# Designing a minibinder against RecX

The target was the regulatory protein RecX from Eubacteriales.

Target sequence: MPGEEFRRAREKAYRLLACRPRSTAEIFCRLQRCGFAEPVIQEVLSFLQEYGLVDDRAFARDWVNWRLSANPRGREGLFRELRARGVSREVIAETLEELDDGKEYATALSLAQKKVGREGAAYPRHKLAAFLRRRGFSPEIIYRVCQSLSVGNCLDI

Starting minibinder: MSFEEKLLEEVRKLGKSDDGVEDIKAFKKGFKEIMDELHAQMEKIEKDESLSEEEKEEKRKEYEKKRKRLYELYYKVLKAPVDAVQKKRAQ

Computed backbone of the complex, before any changes:
């Protein structure tokens, strides 16, 4: 089955991957924009998937590990980021199912402790809540963190 | 041993068997373990209270460069063996 169009599309895919990992959807979109026929794109994707050069489960798992290692996010934030990269809801759900609820809370607490710094309980609750919301933590986790640190103005309860 | 050196050691798994697909699977597994170790190292740095936030930011930049470089090497190294398996199957 490999023809000239397949080889050209495969070489383009290799160049895209040489820059960074890509999801299946990202490769498809980029090859389509280059004008490759959809059957050829599907052949290239099947080839890349067979050899693990494109693997949305591995992509999502590494993305989550990457985020939690240096710039942590809550489940809602991770979901949004992976959807923006074209990962299916099913793959995201599988990946996020592995996350421990206790670990998510501990992560949010650690981020909050760093954010409040020396101000401690005097730090404005609405600022801390907004910060954690931008990081994708649920309102329940945000509430628990704010309670644990005794942060904020009583009027913000 | 640096993460690049660990990856280069994993390269030796390529070309071991008549079925290049199995060699590629073994290399992919080794690469996943290397990336897991890189992520774990950065997580330890984030939790290290003896480091200032400035020091942690420098480590984040190093981590991002290492992560990017490891992926670049991974895809570069895999191109030839993957192409060879496909060429053999097309014959």
């Amino acid at each position: 089955m490999p023809g000239e169009e397949f080889r050209r599309a495969r070489e383009k895919a290799y160049r895209l991957l040489a820059c960074r990992p890509r999801s299946t959807a990202e490769i498809f979109c980029r090859l389509q924009r280059c004008g490759f026929a959809e059957p050829v794109i599907q052949e290239v994707l099947s080839f890349l998937q067979e050899y693990g050069l494109v693997d949305d489960r591995a992509f999502a798992r590494d993305w989550v590990n990457w985020r939690l290692s240096a710039n942590p996010r809550g489940r809602e934030g991770l979901f949004r980021e992976l959807r923006a990269r074209g990962v299916s809801r099913e793959v995201i759900a599988e990946t996020l199912e592995e996350l421990d609820d206790g670990k998510e809370y501990a992560t949010a607490l650690s981020l909050a402790q760093k954010k409040v710094g020396r101000e401690g309980a005097a730090y404005p609750r609405h600022k801390l809540a907004a910060f954690l919301r931008r990081r994708g933590f649920s309102p329940e986790i945000i509430y628990r963190v704010c309670q644990s640190l005794s942060v904020g103005n009583c009027l913000d309860i | 041993m640096s993460f690049e050196e660990k990856l280069l050691e994993e390269v030796r798994k390529l070309g071991k068997s008549d079925d290049g697909v199995e060699d590629i699977k073994a290399f992919k597994k080794g690469f996943k373990e290397i990336m897991d170790e890189l992520h774990a190292q950065m997580e330890k740095i984030e939790k290290d209270e003896s480091l200032s936030e400035e020091e942690k930011e420098e480590k984040r930049k190093e981590y991002e460069k290492k992560r990017k470089r490891l992926y670049e090497l991974y895809y570069k190294v895999l191109k030839a063996p993957v192409d060879a398996v496909q060429k053999k199957r097309a014959q």

All structures and outcomes described here come from computational prediction, and none has been confirmed by experiment.

## Contacts along binder helices 2 and 3

The first variant, E46D+E72R+Q86L, scored far below the starting design, which remained the incumbent. The shorter Asp46 no longer rested on target Ala70, and Arg72 stayed peripheral. Leu86 still lay against target Phe6 and Phe47 but could not hydrogen-bond to Arg10. Binder His39 also lost contact with target Trp66, leaving several possible causes.

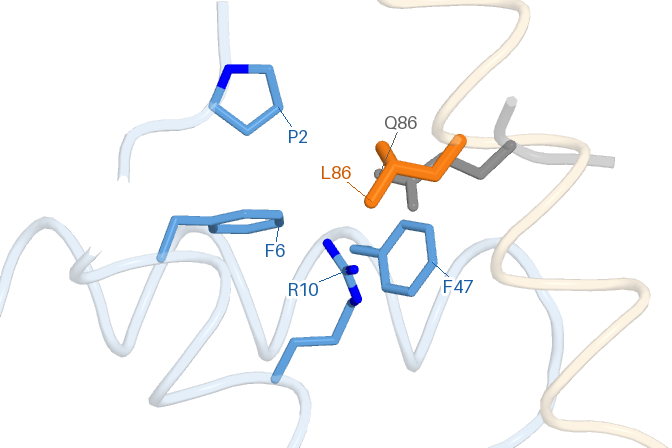
Q86L near target Phe6, Arg10 and Phe47, with the old side chain in gray, the new one in orange and target residues in blue. In every panel, a dashed line is a polar contact in that particular model; a bond that most other predictions lack is treated as absent in the text.

With E43P+R67A, the modelled interface deteriorated sharply, and the binder could not be placed reliably. Glu43 had formed a salt bridge with target Lys103, while Arg67 had paired with target Asp62 and leaned on Trp66. Either loss could have mattered, as could a proline within helix 2.

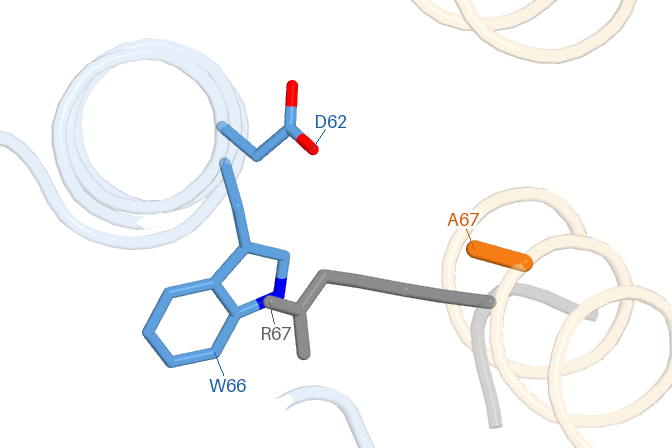
R67A beside target Asp62 and Trp66.

Q86E strengthened predicted binding and became the incumbent. Gln86 had touched target Phe6 and Phe47 and hydrogen-bonded to Arg10. Glu86 kept Phe47 and turned to Tyr51, adding packing and a hydrogen bond. Engaging this tyrosine apparently outweighed both the nearby negative charge of target Glu50 and the loss of binder Asp83's bonds to target Arg10 and Tyr14.

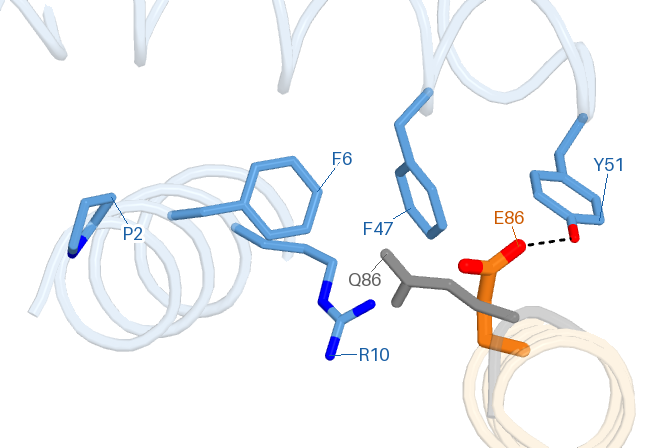
Q86E among target Phe6, Arg10, Phe47 and Tyr51.

D36P was predicted to destabilize the complex. In the incumbent, Asp36 formed a salt bridge with target Arg61, whereas Pro36 made no lasting contact. Proline also lacks the amide hydrogen needed within a helix, so the cost may have been both electrostatic and structural.

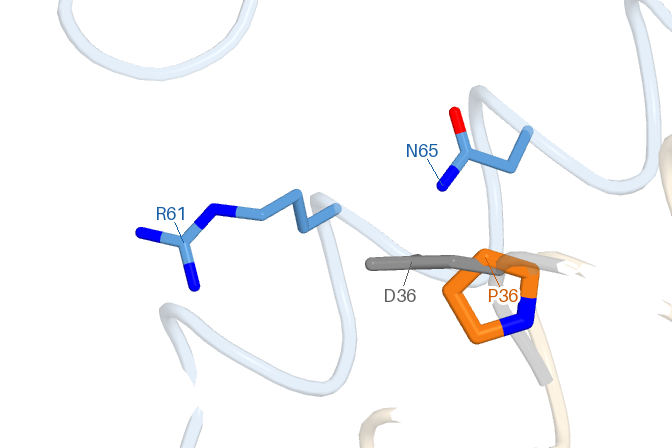
D36P near target Arg61 and Asn65.

R67M+E86F was much less likely to bind, by the model. Met67 preserved the packing on target Trp66 but gave up the salt bridge to Asp62. Phe86 touched target Pro2 and Phe47 but abandoned Tyr51. Nonpolar contact seemed a poor replacement for these polar bonds, although the two edits were not separated.

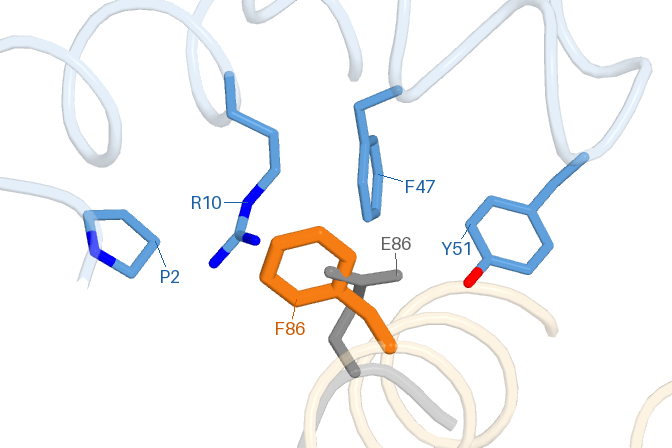
E86F among target Pro2, Arg10, Phe47 and Tyr51.

Predicted binding was weaker with K32N. Lys32 had lain against target Arg61 despite their shared positive charge, and Asn32 had no stable partner. The long side chain's packing may have been worth more than relief from the repulsion.

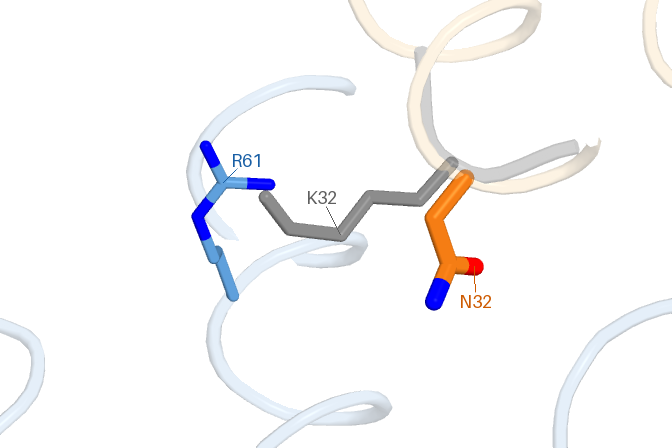
K32N beside target Arg61.

## The target surface around Asp62 and Ser69, and its flanks

H39Y+Y71F improved the modelled interface and was carried forward. Like histidine, Tyr39 hydrogen-bonded to target Asp62 and contacted Asn65 and Trp66, but its larger ring also lay against Asp62 and Ser69. Phe71 stayed on target Pro21 and Asp62 while losing its hydrogen bond to the latter. That hydroxyl was evidently dispensable here, though neither edit could be credited alone.

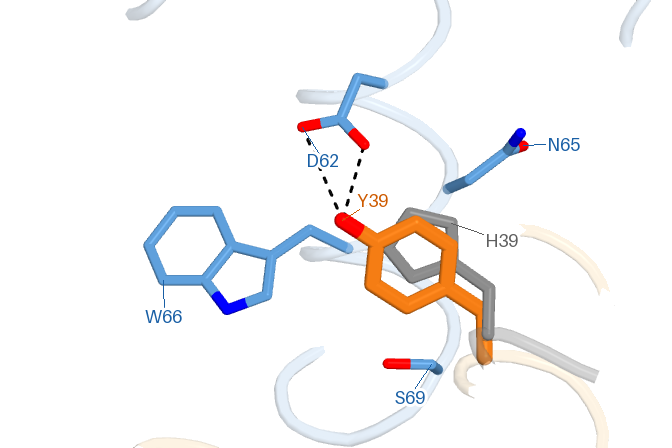
H39Y against target Asp62, Asn65, Trp66 and Ser69.

K28H+E43R+K79F scored far below the incumbent and yielded no trustworthy binding orientation. Lys28 had touched target Gly52, Glu43 had paired with target Lys103, and Lys79 had formed a salt bridge with target Glu11 while lying along Tyr14. The edits removed both charge pairs at once, but their individual costs were unresolved.

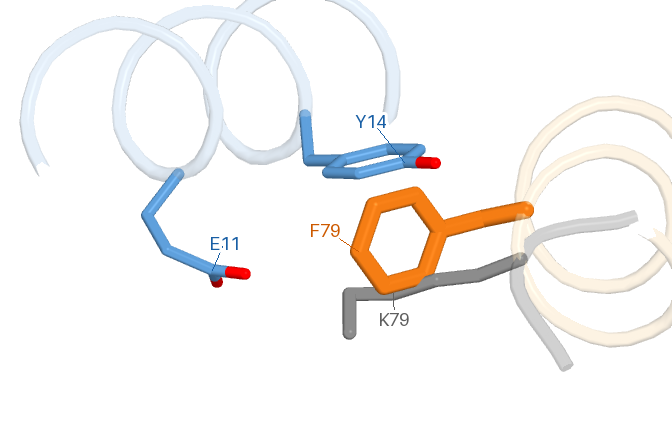
K79F near target Glu11 and Tyr14, with the variant superimposed on the incumbent's pose.

K28H+E46R was predicted to destabilize the complex severely. His28 left target Gly52 and only grazed Leu53, while Arg46 contacted Ser69 in place of Ala70. The binder shifted, and its Tyr39 lost the hydrogen bond to target Asp62, suggesting a disturbance that spread beyond the edited sites.

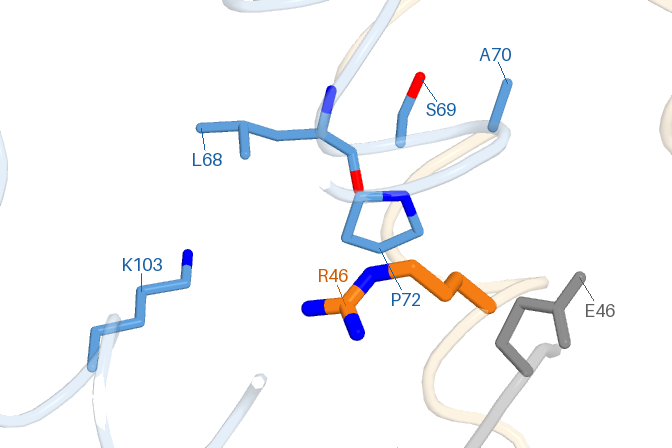
E46R near target Leu68, Ser69, Ala70, Pro72 and Lys103.

G30A+E43R+E46R scored above the incumbent and replaced it. Arg43 exchanged the salt bridge with target Lys103 for hydrogen bonds to Asn65 and Ser69. Arg46 reached the backbone of target Leu68 and Ser69 and rested on Pro72. Long hydrogen-bond donors plausibly suited the exposed carbonyls at this helix end, and Ala30, which had no persistent target contact, may have steadied binder helix 2. Each arginine had earlier appeared in an unfavorable variant containing K28H, so its value may have depended on the accompanying edits.

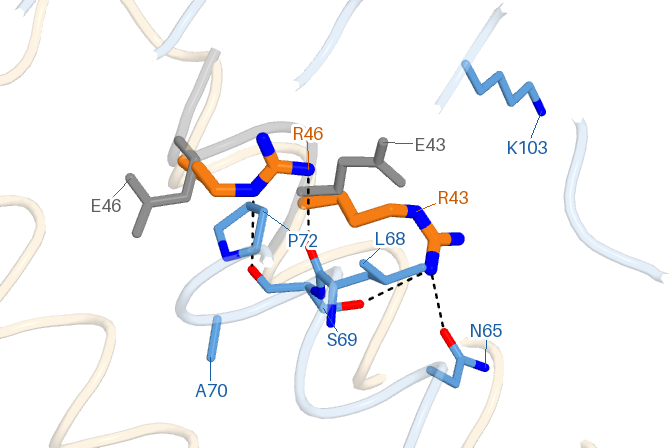
E43R and E46R near target Asn65, Leu68, Ser69 and Pro72.

## The target's hydrophobic patch and neighboring polar sites

V82P made predicted binding much weaker. Val82 had nestled against target Phe47, Tyr51 and Leu53, and proline held none of them. The pose moved, and binder Lys79 lost its salt bridge to target Glu11. Lost hydrophobic packing and a distorted helix 3 were both plausible causes.

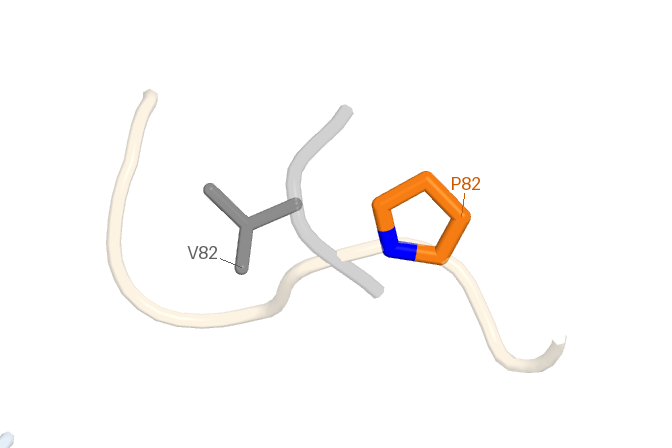
V82P, with the previous binder superimposed on the new pose and no target residue near enough to draw.

The modelled interface deteriorated with Y39N+M42L+Y75M. Of the tyrosine's target partners, Asn39 retained only Ser69, while Leu42 matched methionine's contacts with Ser69 and Ala70. Met75 kept target Leu17 and Leu53 but traded Pro21 for Tyr14 and Ala18. Binder Arg67 and Phe71 also lost their interactions with target Asp62, which may have contributed.

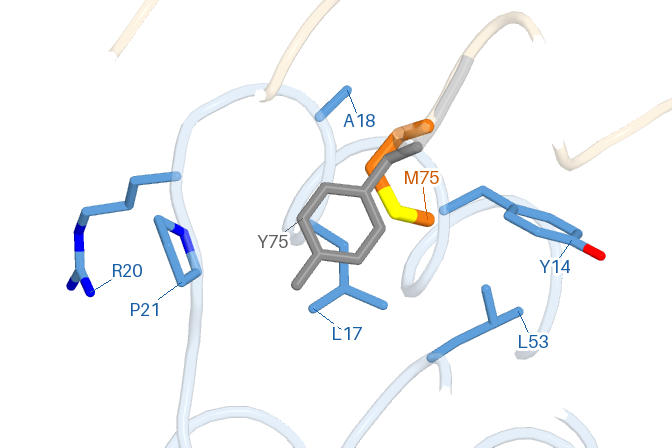
Y75M among target Tyr14, Leu17, Ala18, Pro21 and Leu53.

Y39D left predicted binding essentially unchanged, and the incumbent kept Tyr39. Asp39 lost the ring's packing and the hydrogen bond to target Asp62, retaining only a backbone hydrogen bond to Ser69. Binder Tyr63 gained contact with target Trp66 and Ala70, perhaps in compensation. Loss of the ring alone was therefore an unlikely explanation for the preceding result.

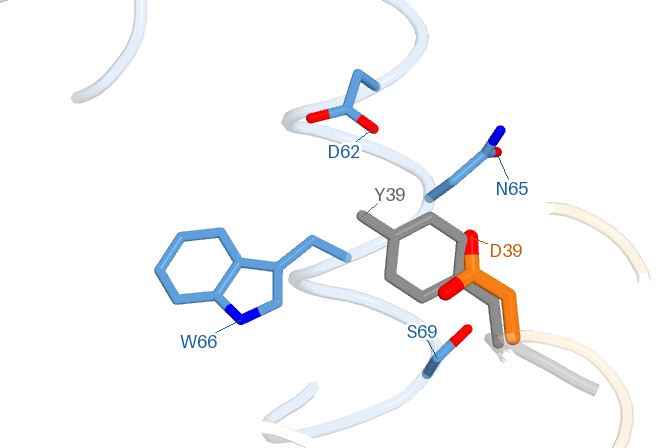
Y39D beside target Asp62, Asn65, Trp66 and Ser69.

By the model, D36L+Y74H was far less likely to bind, and no dependable pose emerged. In this incumbent, Asp36 only brushed target Asn65, and Tyr74 was similarly marginal at target Gly52. Such slight contacts did not explain so large an effect.

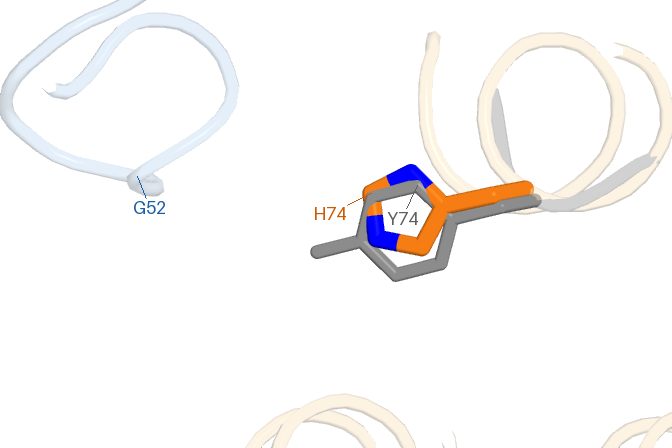
Y74H near target Gly52, with the variant overlaid on the incumbent's pose.

For K28H+K32S+K79F, the modelled interface deteriorated greatly. His28 kept lysine's hydrogen bond to the backbone of target Tyr51 and added packing, while position 32 remained peripheral. Phe79 lay against target Tyr14 and Leu53 but could not pair with Glu11. That missing salt bridge was a candidate cause, although every variant containing K28H also fared poorly.

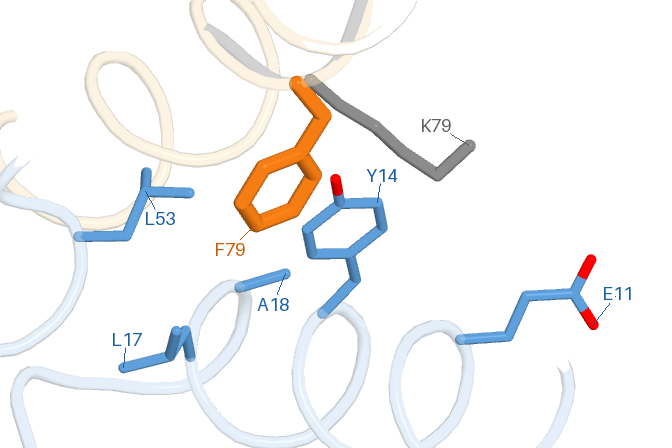
K79F among target Glu11, Tyr14, Leu17, Ala18 and Leu53.

E64M+R89V scored far below the incumbent, with no reliable placement of the binder. Glu64 had only skimmed target Trp66 and Ala70, whereas Arg89 had formed a salt bridge with target Glu50 and a hydrogen bond to Tyr51. Valine could make neither bond, which made R89V the likelier cause without isolating it.

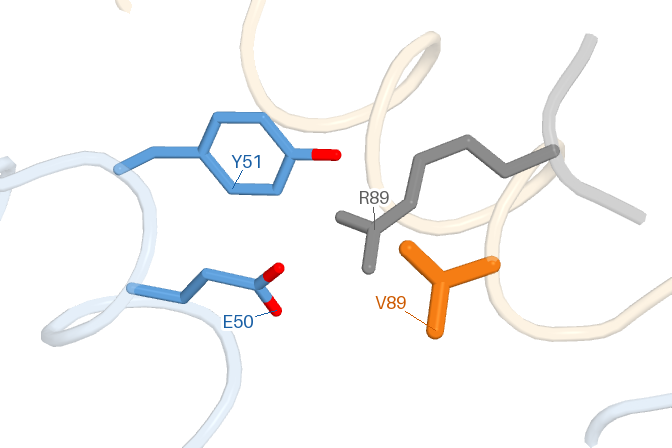
R89V near target Glu50 and Tyr51, with the variant overlaid on the incumbent's pose.

## The resulting design and the preferences of RecX

The best design combined G30A+H39Y+E43R+E46R+Y71F+Q86E. It scored far above the starting design, and its interface was predicted with confidence.

Final sequence: MSFEEKLLEEVRKLGKSDDGVEDIKAFKKAFKEIMDELYAQMRKIRKDESLSEEEKEEKRKEYEKKRKRLFELYYKVLKAPVDAVEKKRAQ

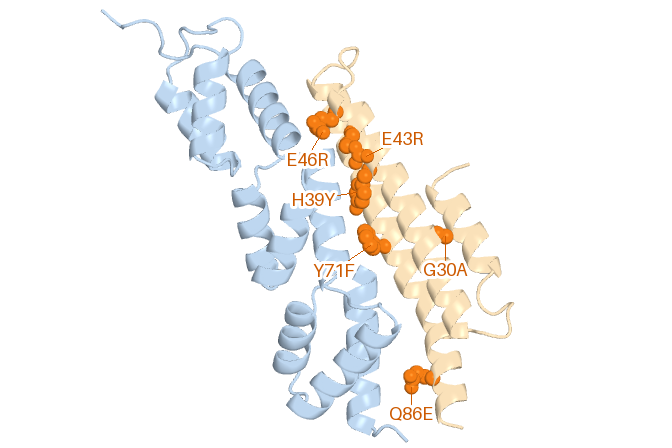
The final complex, with the target in pale blue, the binder in pale orange and side chains that differ from the start as orange spheres.

The predictions favored a helix 3 that combined hydrophobic packing with polar anchors. Binder Phe71, Tyr75, Leu78, Val82 and Val85 covered the surface formed by target Leu17, Pro21, Phe47, Tyr51 and Leu53. Around them, binder Arg67, Lys79 and Arg89 paired with target Asp62, Glu11 and Glu50, respectively. At position 86, glutamate hydrogen-bonded to target Tyr51 and was preferred to glutamine, the only gain traced to a single edit.

On helix 2, the model favored arginines at positions 43 and 46, introduced together with Ala30, donating hydrogen bonds to target Asn65, Leu68 and Ser69. Position 39 accepted either tyrosine or aspartate, and lysine was preferred to asparagine at position 32.

The predictions argued against proline within either helix, most clearly at positions 36 and 82. They also disfavored histidine at position 28 and nonpolar replacements at positions 67, 79, 86 and 89, although these were tested only alongside other edits.